# Tuning a minibinder against a MoaD family protein

The binder covers a patch of strands and neighboring loops on a MoaD family protein from Eubacteriales, a largely nonpolar surface bordered by charged side chains. No binder here has been made or assayed; all structures and binding effects are predictions.

Target: MRNSRSWVCKMPRGGWLGMMGLNEGKDSMVTISVVFQGNYRLLTGQGRVEIQLPQGSSVNDLIAYLADRYGGDLRDQLIDPGTGKVWSLMALAVNGKILNSVEKFSLILKTGDEVLFLPPALGG

Starting binder: DPEDKRPRRYELPTDGEVLRYELKQADAADIITSLLAADILLNDVKDARKKKRILEEFVEELKRFKKENGRPASKKQKMEILRRVRRRILAQ

This is the structural model for those sequences.
């Protein structure tokens, strides 16, 4: 993350994602297994997907990546359009540890981490 | 892997405690989401030990329901189960 201020800009060319297909820089990437169940599975068309992110990426960075990649209804489930931030009642599990508040989403992800996105809670 | 039947360990923080469950992966989203909702719905229960017990028994009832019926309880059925467990525990 030390590279430059340009990290706050979206990757305008998509070239960074294209470069992830090159073997150069594998040591700087982590691979995250994302599990979609319930409505998330319907919105993405996938039950499980492997995602590569830069080393040092957090749960928040994963969510931003997924919102950008899938767009549409998935983005609306993840990001509050009024604030531009993750919905305050979002919950997920990282390797079985439930993160039930958004302040915990700064957790740094590592290769081999499994992230389960949870459907909206009952009557909550 | 939908064929993975091994239990996985899940940890839910609530009221200064950490509740731990072993759940099959296929059951995890349904049961954990139900627990998160129940934790909120039980915020009026001030006895943390009884709240913890209600949540624990709720999970066991949800597991039993799925085992006996071949499918998870519906939202309405989950609410009935939670009300029944809450009533039972609070009467003790």
């Amino acid at each position: 993350m030390r590279n430059s201020r340009s990290w706050v800009c979206k990757m305008p060319r998509g070239g960074w994602l294209g470069m992830m297909g090159l073997n150069e820089g594998k040591d700087s990437m982590v691979t995250i297994s994302v599990v979609f169940q319930g409505n998330y599975r319907l919105l993405t068309g996938q039950g499980r997907v492997e995602i590569q992110l830069p080393q040092g990426s957090s749960v928040n960075d994963l969510i931003a990546y997924l919102a950008d990649r899938y767009g549409g209804d998935l983005r609306d489930q993840l990001i509050d359009p009024g604030t531009g931030k993750v919905w305050s009642l979002m919950a997920l599990a990282v390797n079985g540890k439930i993160l039930n508040s958004v302040e915990k989403f700064s957790l740094i992800l590592k290769t081999g981490d499994e992230v389960l996105f949870l459907p909206p809670a009952l009557g909550g | 892997d939908p064929e993975d039947k091994r239990p996985r360990r899940y940890e839910l923080p609530t009221d200064g405690e950490v509740l731990r469950y072993e759940l099959k992966q296929a059951d995890a989203a349904d049961i954990i989401t139900s627990l998160l909702a129940a934790d909120i719905l039980l915020n009026d229960v001030k006895d943390a030990r009884k709240k913890k017990r209600i949540l624990e028994e709720f999970v066991e009832e949800l597991k039993r329901f799925k085992k006996e019926n071949g499918r998870p309880a519906s939202k309405k059925q989950k609410m009935e189960i939670l009300r029944r467990v809450r009533r039972r525990i609070l009467a003790q």

The 92-residue binder lays its first strand alongside the target and rests its first helix on the adjoining surface. It serves as the initial working design, against which replacements are compared.

## Design 1: E11S, L36T, A37S

Binder Glu11, in the first strand, makes backbone hydrogen bonds with target Gly96 and Ile98 and leans on Lys97. In the first helix, Leu36 contacts target Ile98 and Asn100, and Ala37 meets target Leu122.

This trio is likely a major setback. No reliable complex emerges, perhaps because small polar side chains cover the nonpolar surface poorly.

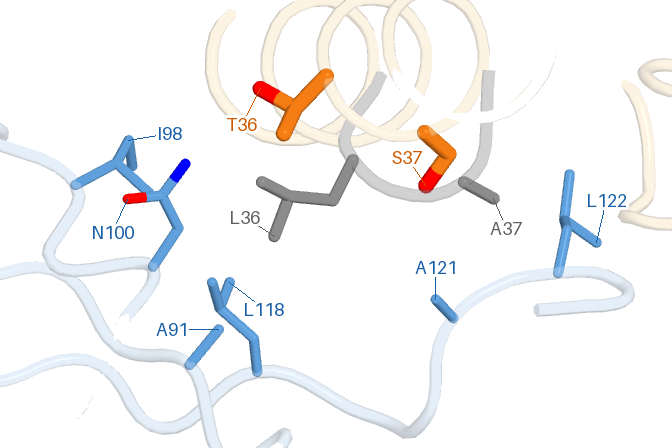
L36T and A37S overlaid on the earlier pose, with old side chains gray, new ones orange, and target residues including Ile98, Asn100 and Leu122 blue. The close-ups each come from a single predicted structure, whose polar contacts are dashed; a bond that most other predictions lack is treated as absent in the text.

## Design 2: Q25M, I32L, K75M

In the first helix, Gln25 grazes target Val35, Gln37, Arg48 and Glu114, while Ile32 sits against target Ile98 and Leu118. Third-helix Lys75 meets target Leu122.

Predicted affinity stands far below the working design's, and placement becomes uncertain. Position 25 may need a polar group, or position 32 isoleucine's particular shape.

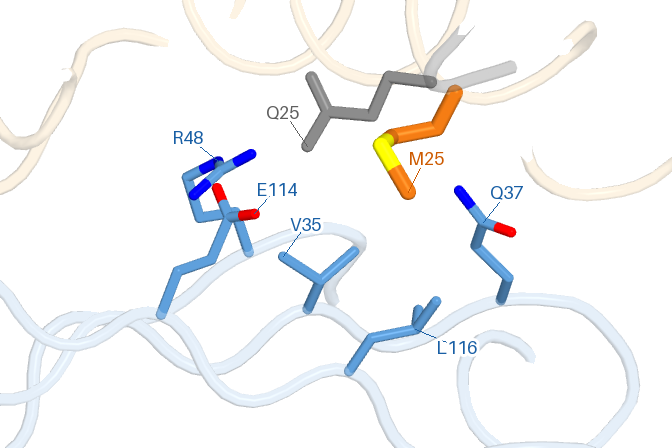
Q25M overlaid on the earlier pose near target Val35, Gln37, Arg48 and Glu114.

## Design 3: D1T, R9V, L12Y

Binder Asp1, in the opening loop, brushes target Arg48. On the first strand, Arg9 skims target Asn95 and Gly96, and Leu12 rests on target Ile98.

The variant is predicted to engage more strongly and becomes the working design. Tyr12 reaches both Ile98 and Asn100, Val9 skims Gly96, and Thr1 has no lasting contact. Binder Glu3 and Asp4 gain salt bridges to target Arg48 and Arg41, and binder Pro13 meets Asn100. These additions may outweigh binder Tyr10 losing Gly96 and binder Leu36 losing Ile98.

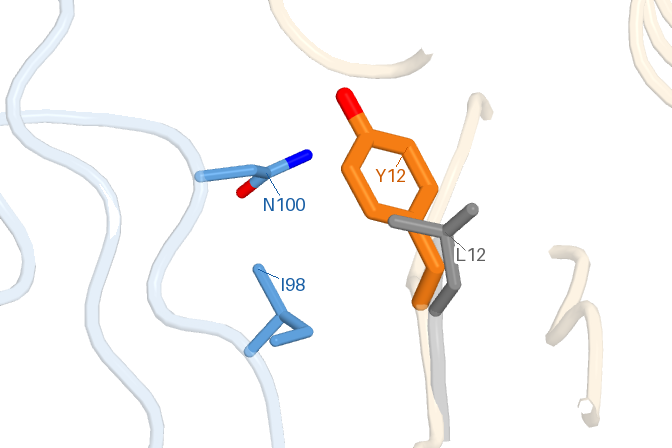
L12Y beside target Ile98 and Asn100.

## Design 4: T1D, V9R, D39N

Binder Thr1 has no lasting contact, Val9 skims target Gly96, and first-helix Asp39 brushes target Asn100.

The modeled outcome is much looser binding, with no dependable placement. Such marginal contacts do not explain it.

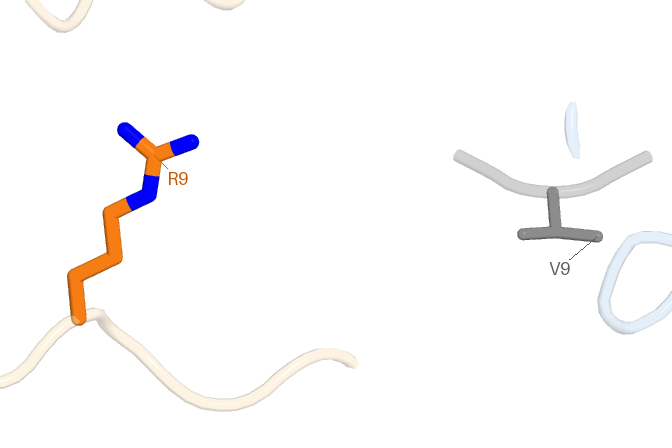
V9R overlaid on the earlier pose, with no target residue near enough to draw.

## Design 5: Y12E, A29M, D30P

Binder Tyr12 lies against target Ile98 and Asn100. In the first helix, Ala29 contacts target Pro119, while Asp30 has no steady partner.

In modeling, this is seemingly a far weaker binder, without a settled position. Glutamate puts charge beside a nonpolar residue, methionine may crowd Pro119, and proline can distort a helix; any could contribute.

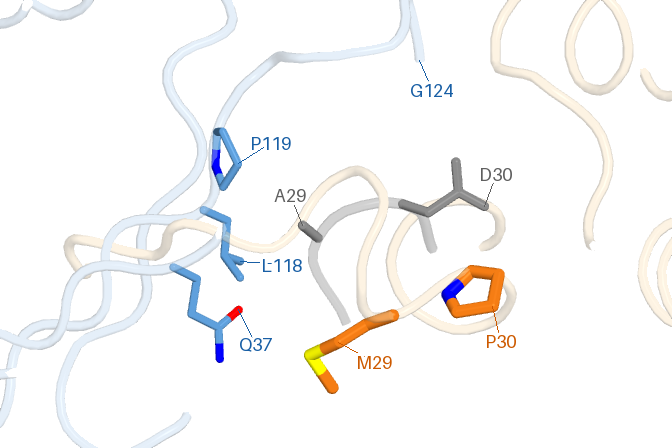
A29M and D30P overlaid on the earlier pose near target Gln37, Leu118 and Pro119.

## Design 6: E3R, D4T, Y12E

Binder loop residues Glu3 and Asp4 form salt bridges with target Arg48 and Arg41, and Tyr12 covers target Ile98 and Asn100.

The predicted advantage goes heavily to the working design, and the variant cannot be placed reliably. Removing both acidic partners and charging position 12 plausibly costs electrostatic attraction and packing together.

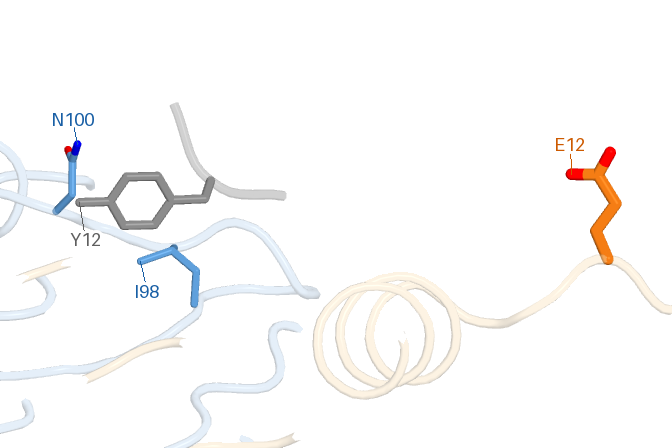
Y12E overlaid on the earlier pose beside target Ile98 and Asn100.

## Design 7: V9R, Y12L, Y21F

Binder Val9 skims target Gly96, Tyr12 contacts target Ile98 and Asn100, and second-strand Tyr21 has no steady partner.

The combination is likely an improvement and becomes the working design. Arg9 skims Asn95 and Gly96, Leu12 keeps Ile98, and Phe21 just reaches Ile98, where losing a hydroxyl may suit the nonpolar surroundings. Binder Tyr10 regains Gly96, and binder Gln25 and Ala29 gain backbone hydrogen bonds to target Gln37. Binder Pro13, Leu36 and Ile40 lose packing against target Asn100, Ala91 and Leu89, respectively. Evidently V9R is not harmful in every setting.

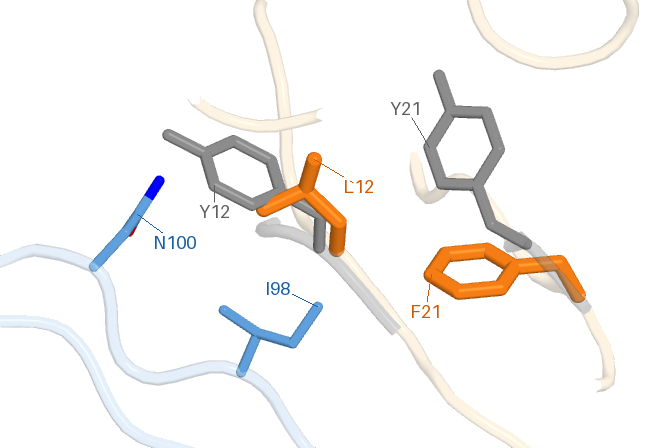
Y12L and Y21F near target Ile98 and Asn100.

## Design 8: E3K, E11R, Q25K

Binder Glu3 now only brushes target Arg48. Glu11 pairs through its backbone with target Gly96 and Ile98, and Gln25 hydrogen-bonds to target Gln37 and Arg48.

Computed affinity falls far below the working design's, with no trustworthy complex. Added positive charge near target Arg48 and Lys97 may be repelled.

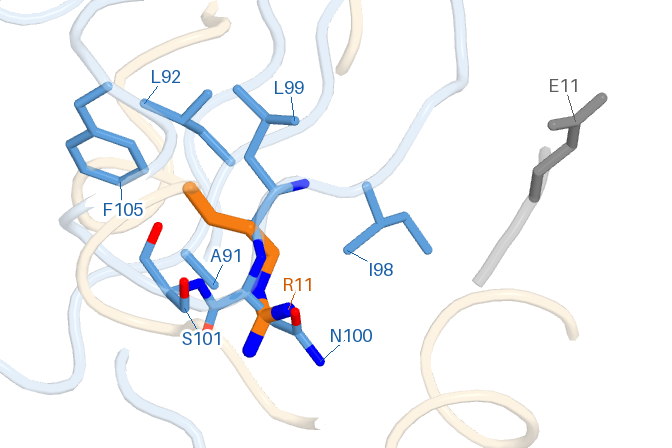
E11R overlaid on the earlier pose, with target Ala91, Ile98, Asn100 and Phe105.

## Design 9: T1D, D39N, K67R

Binder Thr1 and second-helix Lys67 make no lasting contact; Asp39 brushes target Asn100.

The variant is expected to engage about as strongly as the working design, which stays. Contacts at these positions are unchanged, so T1D and D39N, both present in design 4, appear tolerable here.

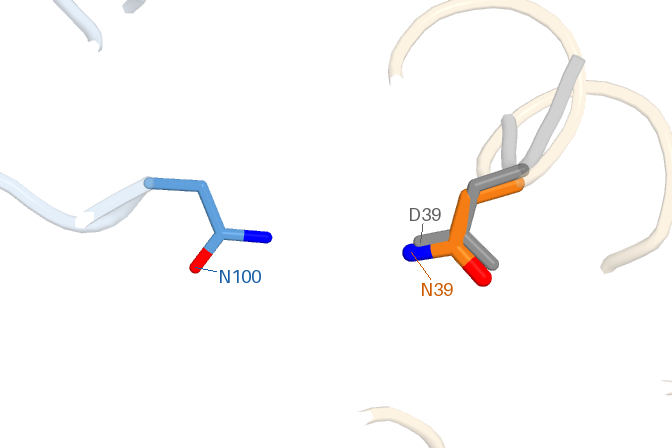
D39N beside target Asn100.

## Design 10: R9Y, Y10H, A37F

Binder Arg9 skims target Asn95 and Gly96, Tyr10 lies over Gly96, and Ala37 grazes target Ala121.

Modeling suggests greatly loosened binding and leaves the placement unresolved. Histidine may cover glycine's exposed backbone less well than tyrosine, or phenylalanine may be too bulky at position 37.

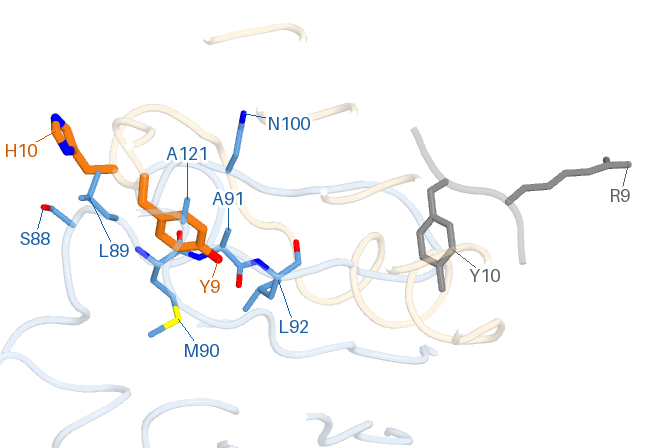
Y10H and R9Y overlaid on the earlier pose, with target Leu89, Met90, Ala91 and Asn100.

## Design 11: Y10L, E11K, L12M

These consecutive binder strand residues all meet the target: Tyr10 at Gly96, Glu11 through backbone bonds to Gly96 and Ile98, and Leu12 at Ile98.

The modeled variant looks far weaker, with no convincing binding mode. Lysine could still make the backbone bonds, so lost aromatic packing or repulsion from target Lys97 seems a likelier cause.

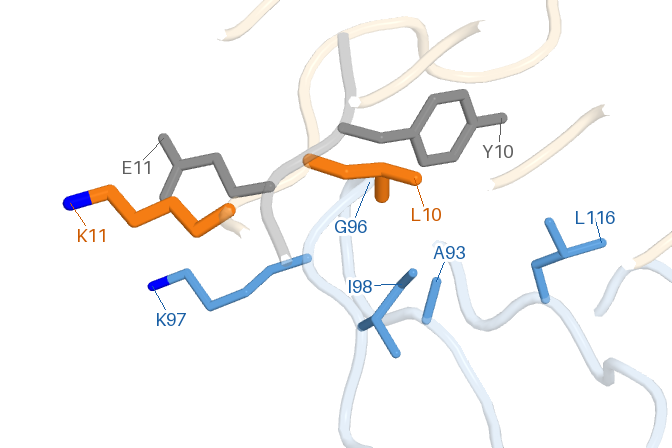
E11K and Y10L near target Ala93, Gly96, Lys97, Ile98 and Leu116.

## Design 12: E11N, L12T, I32F

Binder Glu11 supplies the strand pairing, Leu12 rests on target Ile98, and Ile32 contacts target Ile98 and Leu118.

The working design holds a large predicted advantage, and the variant's position is uncertain. Asparagine favors strands poorly, threonine offers less nonpolar surface, and phenylalanine may overfill isoleucine's space.

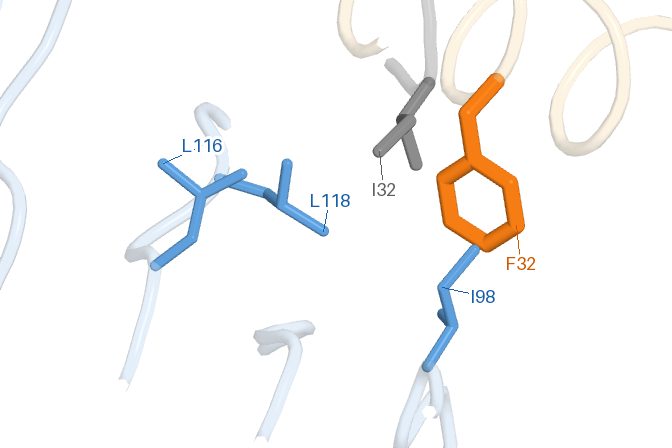
I32F overlaid on the earlier pose against target Ile98, Leu116 and Leu118.

## Design 13: L12F, A29G, K75D

Binder Leu12 contacts target Ile98. Ala29 nestles against target Gln37 and Pro119, with a backbone hydrogen bond to Gln37. Lys75 now has no steady partner.

This set is likely a setback. Phe12 reaches Ile98 and Asn100, and Asp75 makes no lasting contact. Gly29 loses the hydrogen bond and only grazes target Leu118 and Pro119, while binder Thr33 loses Pro119. Since an aromatic residue at position 12 was accepted in design 3, glycine loosening the helix's fit is the more plausible explanation.

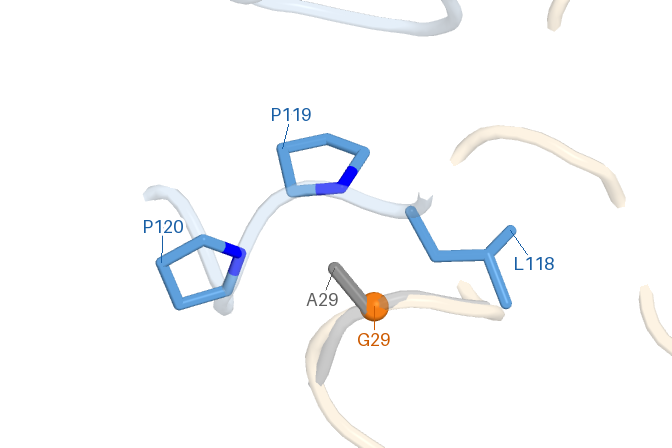
A29G near target Leu118, Pro119 and Pro120, with the old binder overlaid on the new pose.

## Design 14: P13E, L23I, A48P

Binder Pro13, in the first strand, lightly touches target Ile98, Asn100 and Lys104. Second-strand Leu23 and second-helix Ala48 have no steady target contacts.

Predicted affinity stands above the working design's, so all three replacements carry forward. Glu13 brushes Asn100 and Lys104, Ile23 and Pro48 remain without partners, and binder Leu36 regains Ile98. A negative charge near Lys104 may help, as may subtle repacking, but neither is isolated.

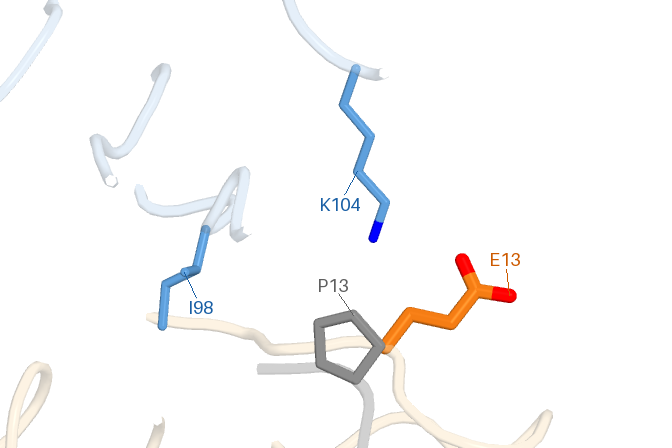
P13E near target Ile98 and Lys104.

## Design 15: D39N, L42V, E60A

Binder Asp39 brushes target Asn100; first-helix Leu42 and second-helix Glu60 make no lasting contact.

The variant is computed to engage about as strongly, so the working design stays. Asn39 keeps the light touch and the others gain nothing, consistent with peripheral positions.

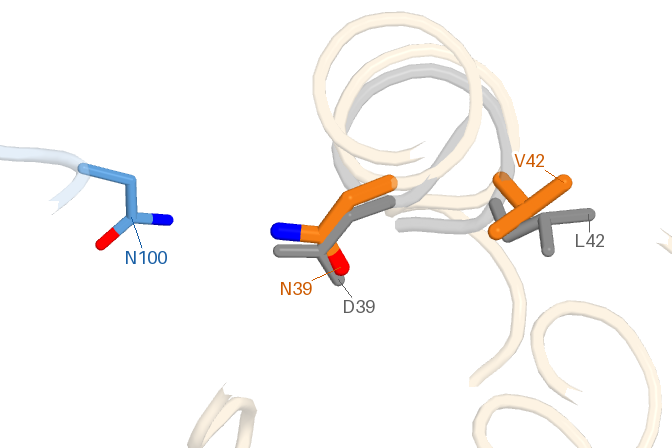
D39N and L42V, with target Asn100.

## Design 16: D39N, L41M, K76A

Binder Asp39 again brushes target Asn100, while first-helix Leu41 and third-helix Lys76 lack steady partners.

The model suggests essentially unchanged binding, and the working design is kept. Contacts at these positions stay the same, again implying that charge at position 39 matters little here.

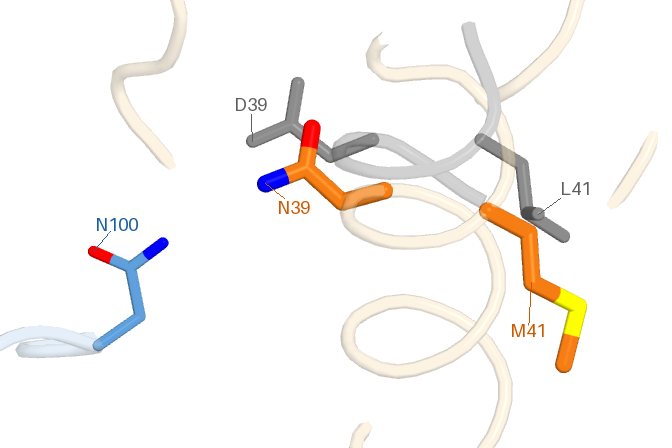
D39N and L41M, with target Asn100.

## Design 17: R9D, L36W, A37Y

Binder Arg9 skims target Gly96, Leu36 rests on target Ile98, and Ala37 grazes target Ala121.

The modeled variant is seemingly a much weaker binder. Asp9 and Tyr37 keep their light contacts, but Trp36 trades Ile98 for target Leu89, Met90, Ala91 and Asn100. Binder Glu13 gains backbone hydrogen bonds to target Asn100 and Lys104, and binder Asp39 hydrogen-bonds to Asn100. However, binder Phe21 loses Ile98 and Thr33 loses Pro119, suggesting that the added bulk shifts the helix off its central contacts.

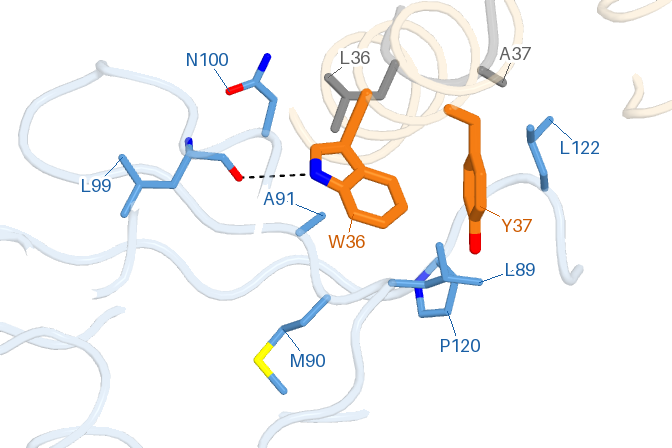
L36W and A37Y among target Leu89, Met90, Ala91, Asn100 and Leu122.

## The resulting binder

Design 14 is the best overall, predicted to bind far better than the start, with a confidently modeled interface. It carries D1T, P13E, Y21F, L23I and A48P.

Final binder: TPEDKRPRRYELETDGEVLRFEIKQADAADIITSLLAADILLNDVKDPRKKKRILEEFVEELKRFKKENGRPASKKQKMEILRRVRRRILAQ

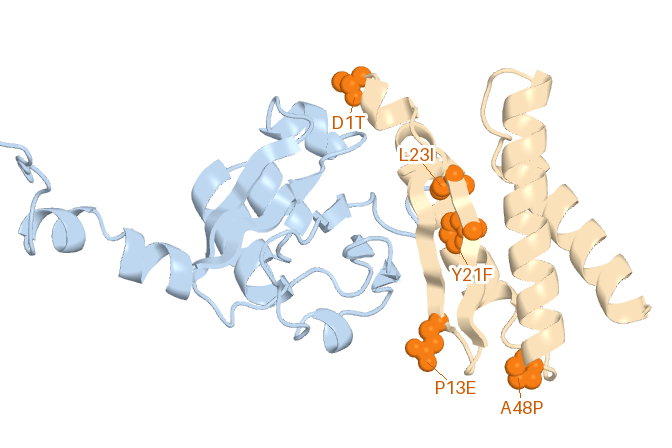
The final complex, with the target pale blue, the binder pale orange, and side chains differing from the start as orange spheres.

## What this target wants

The predictions favor a paired strand beside a nonpolar cluster. Binder Glu11 bonds through its backbone to target Gly96 and Ile98 and lies against Lys97. Binder Tyr10 spreads its ring over target Ala93, Gly96 and Leu116, and binder Arg8 forms a salt bridge with target Glu114, despite nearby Arg48.

Target Ile98 is the hub, surrounded by binder Leu12, Phe21, Ile32 and Leu36. These positions favor fitted hydrophobic side chains, with tyrosine also accepted at 12. Along the helix, polar Gln25 and small Ala29 make backbone hydrogen bonds to target Gln37, while Ala29 and Thr33 cover target Pro119.

The models disfavor replacing Glu11, adding positive charge near target Arg48 or Lys97, putting glutamate at 12 or glycine at 29, and placing bulky aromatics at 32, 36 or 37. Because every design combines replacements, these warnings remain inferences about the individual positions.